# Editing a nanobody against a RidA family protein

The target was a RidA family protein from an unclassified Epibacterium.

Target sequence: MKIVRHPKGSEFEKEIGYARLVTADRWIFVSGTTGYNYATMEIEPEVEKQAGQCLENIGSALASVGASLQDVVRINYYLKHAEDFPACWPILSKTFGAHPPAATMIEASLAVPDMLIEIEVTALQPDS

Starting nanobody, numbered sequentially rather than by an antibody scheme: EVQLVESGGGLVQAGGSLRLSCVASGITGGLFFMAWYRQPPGNERDWVATIYFDIIAYADSVKGRFTVSRDNAKNTLYLQMNSLEPEDTATYYCWDGVRQIWGQGTLVTVSS

A model of the two together, with the target as the first chain:
Amino acid sequence: MKIVRHPKGSEFEKEIGYARLVTADRWIFVSGTTGYNYATMEIEPEVEKQAGQCLENIGSALASVGASLQDVVRINYYLKHAEDFPACWPILSKTFGAHPPAATMIEASLAVPDMLIEIEVTALQPDS
Amino acid sequence: EVQLVESGGGLVQAGGSLRLSCVASGITGGLFFMAWYRQPPGNERDWVATIYFDIIAYADSVKGRFTVSRDNAKNTLYLQMNSLEPEDTATYYCWDGVRQIWGQGTLVTVSS
Repeated sequence: MKIVRHPKGSEFEKEIGYARLVTADRWIFVSGTTGYNYATMEIEPEVEKQAGQCLENIGSALASVGASLQDVVRINYYLKHAEDFPACWPILSKTFGAHPPAATMIEASLAVPDMLIEIEVTALQPDS
Repeated sequence: EVQLVESGGGLVQAGGSLRLSCVASGITGGLFFMAWYRQPPGNERDWVATIYFDIIAYADSVKGRFTVSRDNAKNTLYLQMNSLEPEDTATYYCWDGVRQIWGQGTLVTVSS
């Protein structure tokens, strides 16, 4: 089994033992992903817009290893407020409706006060 | 009890460099969501740079000239400022995004 960690040799990887994304053969593990725009570090106040930004950020990470959101087989939703989850359903249905992953949703305090949702995925790369 | 204290500001000529430090005291955890802001004289506070885990982002006006970094062993955030311009004159503030606290600020004056 070939395991590759991305990005390789990051300073934060050395500091706390962390990688943005790990591949193990066809398996792709993406670290918990926020609703921040990572180019500007801005975050929308609405949970459904944060969910959309999470999915964009995850899509970019998956694309870096030749995969897409259609390859997601497992997803975890971490909501600051469980009652916010239905506001996310339209974007989740649009994104995953044709290829639904196994899913978990929980309510949890998130690391940053402005965050309303964090998303974690596992993907399985298509056979080449 | 939790405090952020900036230092390293001062007077510098255009084209020069400064390194700002922000020491976090009263904190037992590491620094993983930190930012620099600046307030030019008579203006609003503007975002400069953020570090969030491995993610580092800069305002367009400072890209390529400024570098943010941290040393969690010292609970310290840094801002290396190179190729300084008069427009960089401002009070620079450290911000902790997790605890939502600000430092007192350190003044940077860039003379032409």

All structures and binding effects described here were inferred by computation, and none was observed in an experiment.

## Gln100Lys

Gln100Lys, in CDR3, made the nanobody less likely to bind, by the model. The glutamine had rested against the target's Pro113. With lysine, the complex could not be modelled reliably, so there were no new contacts to explain the result. The starting design remained the parent sequence.

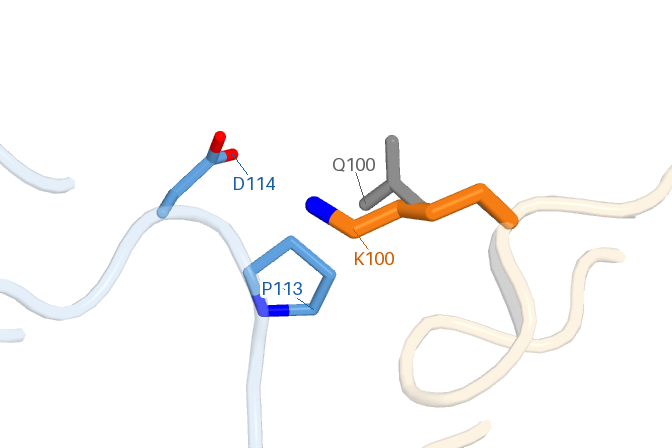
Gln100Lys, overlaid on the earlier pose near target Pro113 and Asp114, with the old side chain gray, the new one orange and target residues blue. Each close-up shows one of several predicted models, with close polar atoms joined by dashes; only those that persist from model to model count as bonds in the text.

## Gly30Leu, Asp54Glu and Ile55Tyr

The mutant combining Gly30Leu in CDR1 with Asp54Glu and Ile55Tyr in CDR2 was predicted to be more likely to bind, and became the parent sequence. Leu30 reached the target's Phe12, where glycine had made no lasting contact. Asp54 had only grazed the target, whereas Glu54 lay against its Lys8, Glu13 and Tyr18, hydrogen-bonded to Tyr18 and formed a salt bridge with Arg20. The extra methylene probably brought the carboxylate within reach of these partners, despite the like charge of Glu13.

Tyr55 kept isoleucine's contact with target Tyr38, added Lys8 and Met41, and hydrogen-bonded to Arg20. This mutant alone could not apportion the gain among the edits.

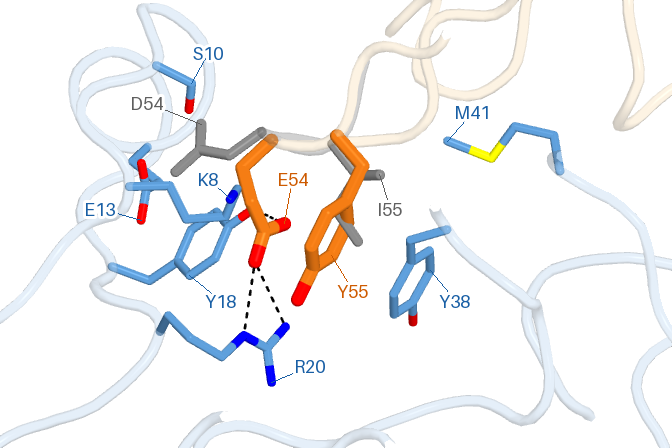
Asp54Glu and Ile55Tyr among target Lys8, Glu13, Tyr18, Arg20, Tyr38 and Met41.

## Phe33His and Glu54Asp

With Phe33His and Glu54Asp, binding became far less likely in the model. Phe33, in CDR1, had lain against target Tyr36 and Val112, while Glu54 had engaged target Tyr18 and Arg20. No dependable pose emerged. A more polar ring on a hydrophobic patch and a shorter acid were both plausible liabilities, and neither was kept.

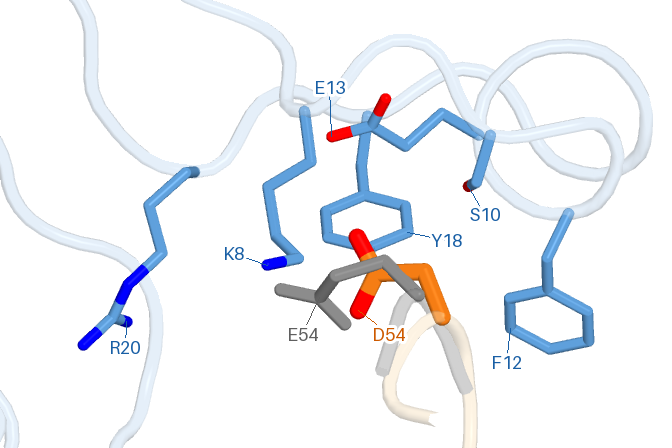
Glu54Asp with target Lys8, Glu13, Tyr18 and Arg20.

## Glu54Tyr, Ala57Val and Gln100Arg

The model rated the Glu54Tyr, Ala57Val and Gln100Arg mutant far less likely to bind, and the parent sequence stood. Before the edits, Ala57 had touched target Met41, and Gln100 had skimmed target Pro113 and Asp114. Tyrosine at 54 could not supply the charge that paired with the target's Arg20, but the mutant's placement was too uncertain to single out any edit.

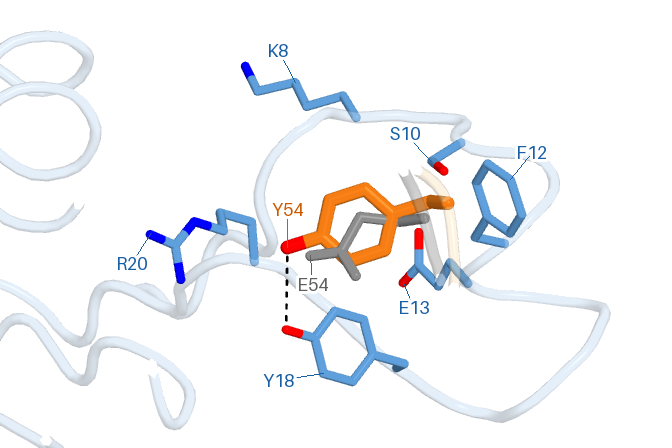
Glu54Tyr beside target Lys8, Glu13, Tyr18 and Arg20.

## Glu54Asp and Tyr55Glu

Glu54Asp with Tyr55Glu left the nanobody far less likely to bind, by the model, and both were dropped. Asp54 hydrogen-bonded to target Ser10 in place of the glutamate's links to Tyr18 and Arg20. Glu55 still met target Tyr38 but lacked the tyrosine's contacts with Lys8, Met41 and Arg20. The binder's Phe53 picked up target Tyr18, apparently too little to compensate. Simply putting acids in this loop did not secure the arginine.

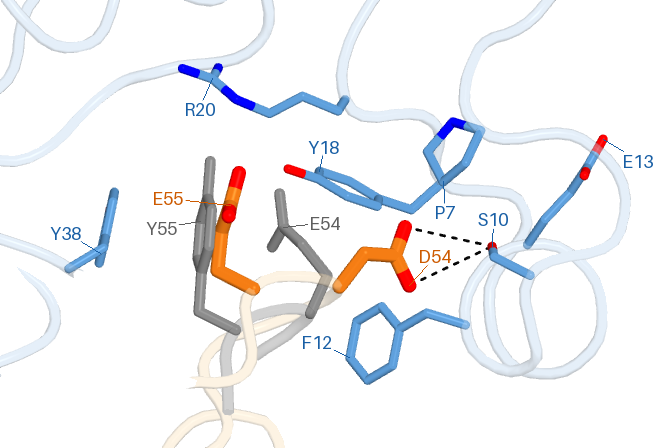
Glu54Asp and Tyr55Glu with target Ser10, Tyr18, Arg20 and Tyr38.

## Glu54Asn, Tyr55Ile and Gln100His

Together, Glu54Asn, Tyr55Ile and Gln100His made predicted binding far less likely and were not retained. The model found no trustworthy arrangement of the complex. Asparagine lacks the charge, and isoleucine the hydroxyl, with which the parent sequence had held target Arg20. That was a plausible cause, although an effect of His100, at a position previously on the fringe of the interface, could not be excluded.

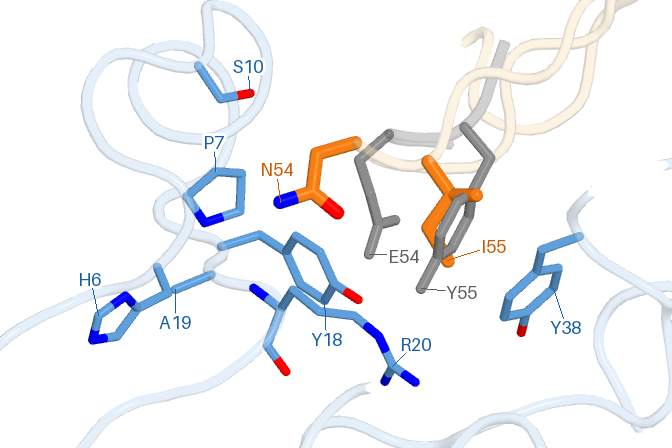
Glu54Asn and Tyr55Ile near target Ser10, Tyr18, Arg20 and Tyr38.

## Thr50Ser and Gly97Thr

Thr50Ser in CDR2 and Gly97Thr in CDR3 gave a mutant more likely to bind, by the model, and both were carried forward. Serine sat against target Met41 as threonine had, and Thr97 only brushed target Val112 and Pro113, little more than glycine had done. The gains lay elsewhere: binder Phe33 reached Met41, and binder Phe53 met target Ile16 and Tyr18. Losing a methyl group at 50 may have let the surfaces settle together.

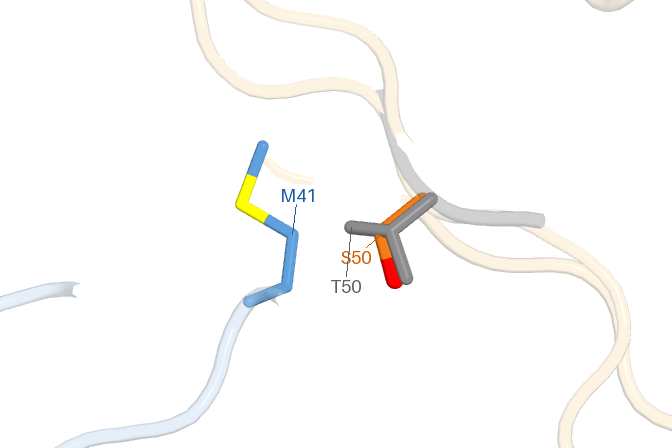
Thr50Ser against target Met41.

## Ser50Thr

Reversing just one of those edits, Ser50Thr, made binding less likely in the model, so serine stayed. Either side chain touched target Met41, but with threonine the binder's Phe33 lost that methionine while its Tyr55 gained it. This isolated a benefit of serine and suggested that a branched side chain fitted less comfortably here.

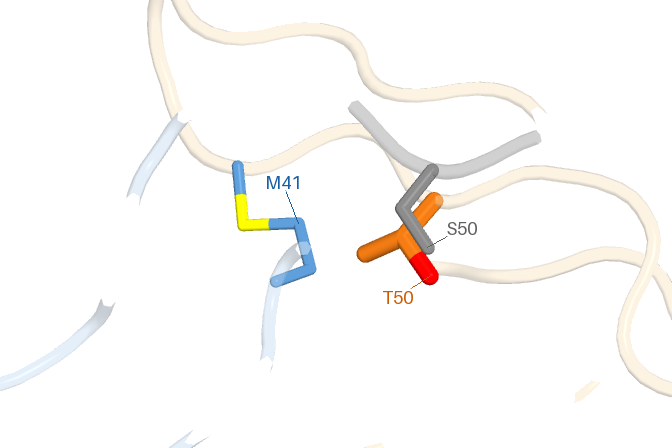
Ser50Thr next to target Met41.

## Tyr52Phe

The CDR2 edit Tyr52Phe made the nanobody more likely to bind, by the model, and entered the parent sequence. Tyrosine had contacted target Thr34, Tyr38 and Met41, and phenylalanine kept these while adding Tyr36 and Val112. Without a hydroxyl to accommodate, the ring presumably sat better in this largely hydrophobic site. The gain came even though binder Phe53 left target Ile16 and Tyr18, and binder Gln100 left target Pro113.

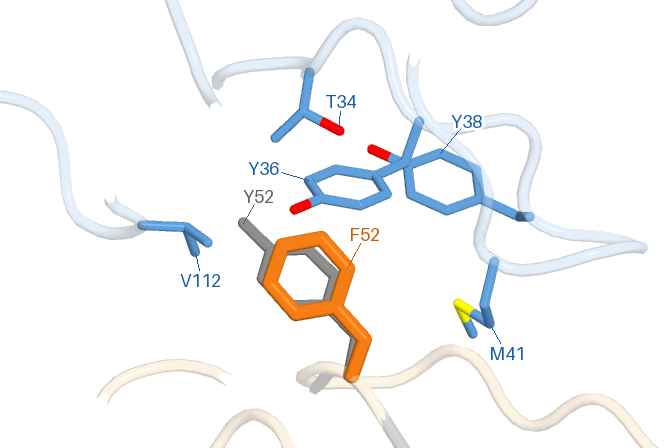
Tyr52Phe amid target Thr34, Tyr36, Tyr38, Met41 and Val112.

## Met34Leu and Ile56Thr

After Met34Leu and Ile56Thr, the modelled likelihood of binding was about the same, and neither was adopted. Position 34 made no persistent target contact with either side chain, and position 56 only skimmed target Tyr38 and Met41 before and after. A new contact between binder Phe32 and target Val112 brought no evident benefit.

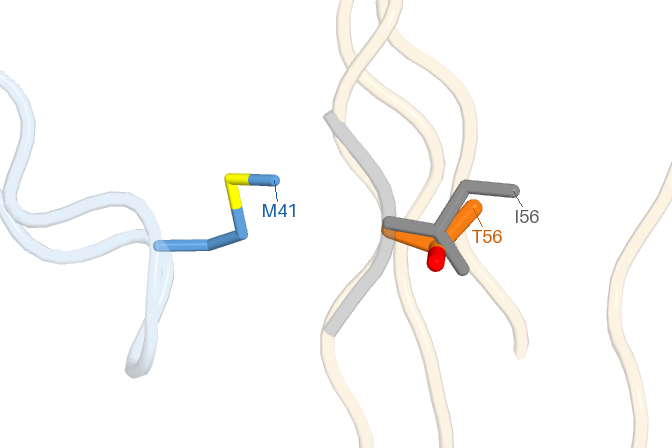
Ile56Thr near target Met41.

## Ser50Ile and Phe52Tyr

The Ser50Ile and Phe52Tyr mutant was far less likely to bind, by the model, and was set aside. Ser50 and Phe52 had both touched target Met41, but their replacements yielded no reliable pose. Tyr52 had been compatible with a defined interface in an earlier parent sequence that differed from this mutant only at 50. That pointed to the bulky, branched isoleucine, perhaps crowding the methionine.

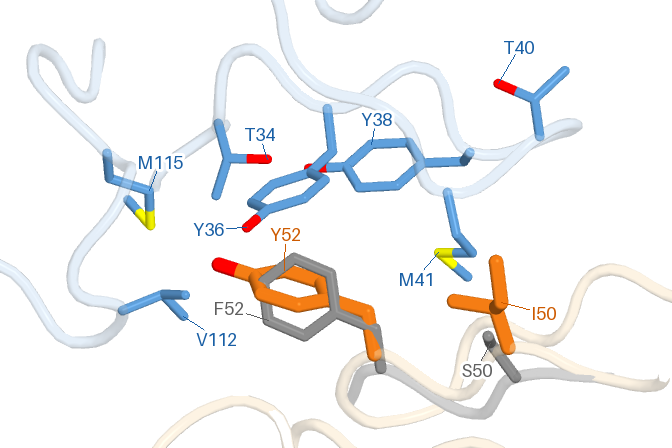
Ser50Ile and Phe52Tyr, overlaid on the earlier pose, with target Thr34, Tyr36, Tyr38, Met41 and Val112.

## Phe52Ser and Glu54Asp

Binding was computed to be far less likely with Phe52Ser and Glu54Asp, so the parent sequence was unchanged. Of the target patch that the phenyl ring had covered, Ser52 retained only Met41. Asp54 again bonded to target Ser10 instead of Tyr18 and Arg20. The binder's Leu30, Tyr55 and Ala57 also lost contacts, although its Gln100 regained target Pro113. Shortening both side chains seemed to loosen the interface well beyond the edited sites.

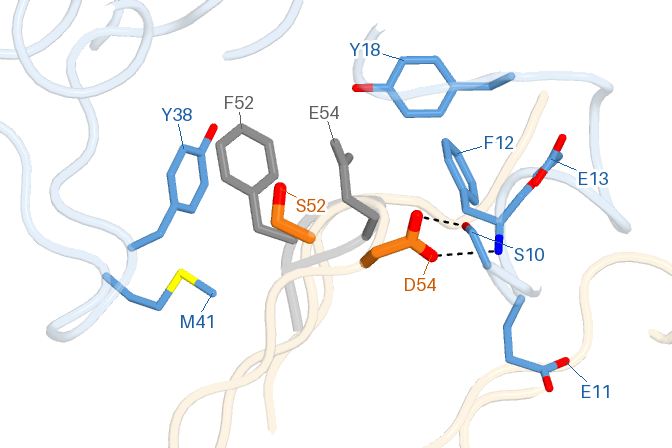
Phe52Ser and Glu54Asp with target Ser10, Glu13, Tyr18, Tyr38 and Met41.

## Thr28Lys

Thr28Lys, in CDR1, left the nanobody about as likely to bind as before, by the model. Neither residue made a stable contact with the target, so the added charge had no obvious partner. Threonine was retained.

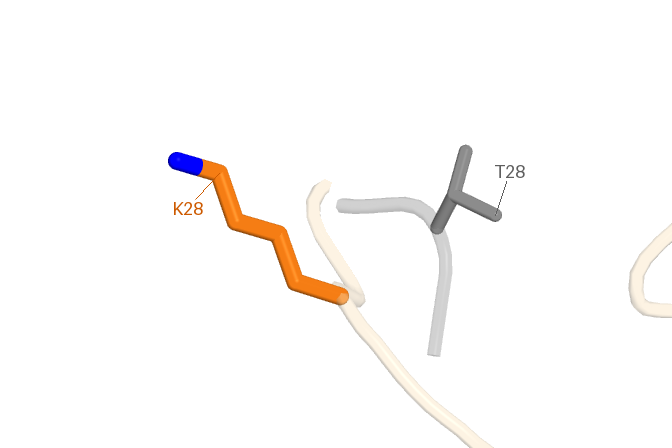
Thr28Lys, with the old binder overlaid on the new pose and no target residue close enough to draw.

## Ser50Thr alongside Phe52

Tried with Phe52 now in place, Ser50Thr again made predicted binding less likely and was not kept. Position 50 still touched target Met41, but this time binder Ala57 lost target Ala39. The preference for serine thus held in both backgrounds while the lost contact differed, suggesting a subtle problem of fit.

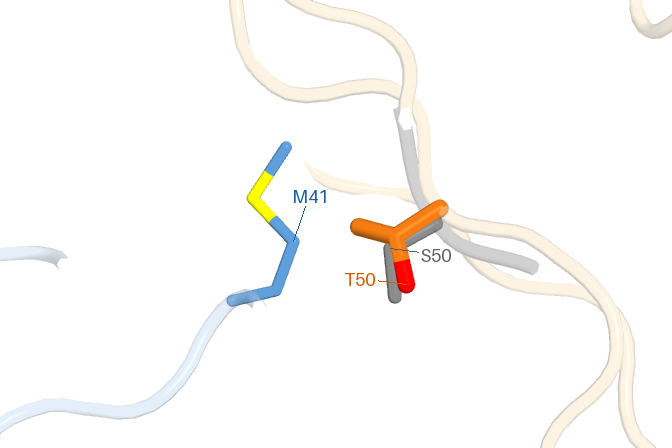
Ser50Thr beside target Met41.

## Tyr55Val

On its own, Tyr55Val made the nanobody far less likely to bind, by the model. Valine preserved the contact with target Tyr38 but gave up Lys8 and the hydrogen bond to Arg20. CDR1 contacts changed too: Leu30, Phe32 and Phe33 lost target Phe12, Ala111 and Tyr36, respectively, and new contacts from binder Phe33 and Phe53 did not make up the difference. Tyrosine stayed, its length and hydroxyl probably helping to seat the whole binder.

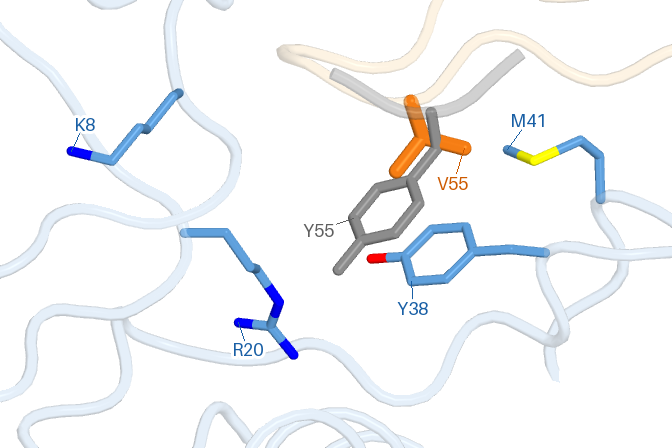
Tyr55Val with target Lys8, Arg20, Tyr38 and Met41.

## Gln100Lys in the edited background

In this later background, Gln100Lys made binding neither more nor less likely to any clear degree, by the model. Gln100 had no regular target contact at this stage, whereas lysine formed a salt bridge with target Asp114. An ion pair at the rim may gain little over leaving both charges in water. Glutamine remained, and the contrast with the first mutant showed that this edit's effect depended on the surrounding sequence.

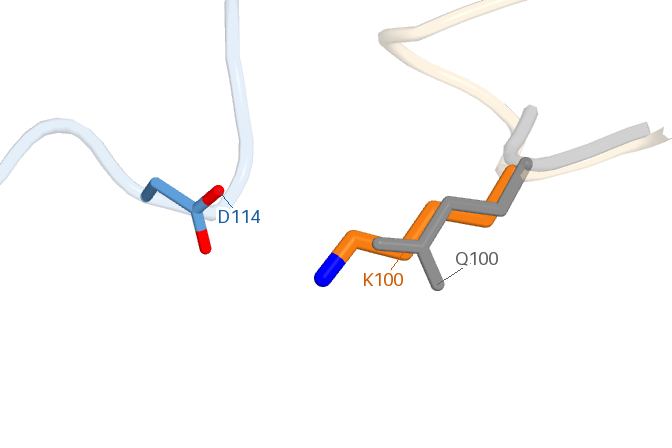
Gln100Lys near target Asp114.

## Glu54Asp

Glu54Asp alone gave a mutant that the model judged less likely to bind, so glutamate was kept. Aspartate still touched target Tyr18 and stayed near the like charge of Glu13, but lost the Tyr18 hydrogen bond, the Arg20 salt bridge and the Lys8 contact. The binder's Leu30, Phe32 and Phe33 also shed contacts. Because the charge was unchanged, reach was the likely explanation. The larger setbacks when Asp54 came with His33, Glu55 or Ser52 suggested that those edits had costs of their own.

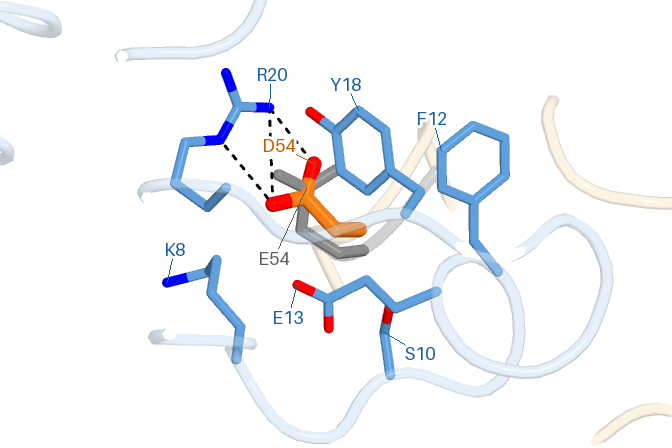
Glu54Asp among target Lys8, Ser10, Phe12, Glu13, Tyr18 and Arg20.

## Phe32Leu and Thr97Gly

With Phe32Leu and Thr97Gly, the nanobody was more likely to bind, by the model, and both edits were kept. Phe32 had touched target Phe12 and Ala111, while leucine held only Phe12. Gly97 grazed target Val112 and Pro113, where threonine had by then made no steady contact. Elsewhere, binder Gln100 recovered Pro113 and binder Leu30 left Phe12. These contacts did not clearly explain the gain, and neither edit was tested alone.

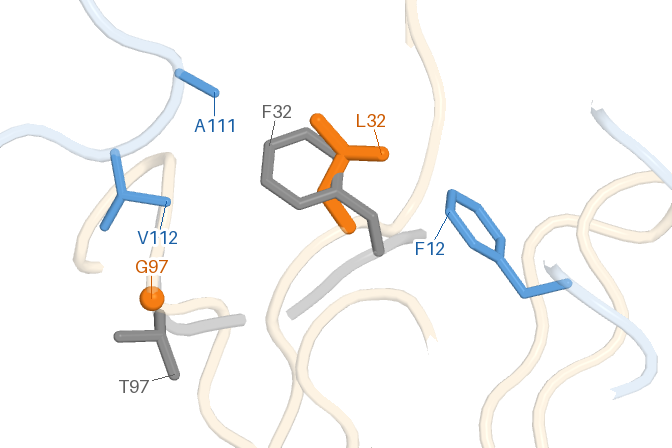
Phe32Leu and Thr97Gly with target Phe12, Ala111 and Val112.

## The resulting design

That last mutant was the best overall. It carried Gly30Leu, Phe32Leu, Thr50Ser, Tyr52Phe, Asp54Glu and Ile55Tyr, with position 97 back at its original glycine. By the model, it was far more likely to bind than the starting nanobody, and its interface was predicted with confidence.

Final sequence: EVQLVESGGGLVQAGGSLRLSCVASGITGLLLFMAWYRQPPGNERDWVASIFFEYIAYADSVKGRFTVSRDNAKNTLYLQMNSLEPEDTATYYCWDGVRQIWGQGTLVTVSS

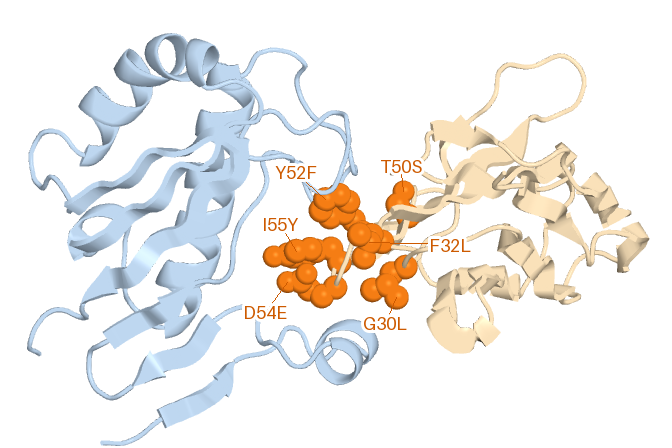
The whole final complex, with the target pale blue, the binder pale orange and side chains that differ from the start as orange spheres.

## What this target wants from a binder

The predictions favored an interface carried by CDR2. On its polar side, they preferred glutamate at 54, long enough to reach target Tyr18 and Arg20, and tyrosine at 55, spanning target Lys8 and Tyr38 while hydrogen-bonding to Arg20. On its hydrophobic side, they preferred phenylalanine at 52, against target Thr34, Tyr36, Tyr38, Met41 and Val112, and a small serine at 50 beside Met41.

Hydrophobic side chains surrounded this core, though their individual contributions were not isolated. Binder Leu30 lay on target Ile16, binder Leu32 and Phe53 on target Phe12, binder Phe33 on target Tyr36 and Val112, and the framework's Trp47 on target Thr40 and Met41.

The predictions disfavored a shorter acid at 54, valine at 55, a ring hydroxyl at 52 and branched side chains at 50. Mutants lacking the charge at 54 also fared poorly, although they always carried other edits. Changes at the binder's 28, 34 and 56 offered no predicted gain, nor did lysine at 100, even when it formed a salt bridge.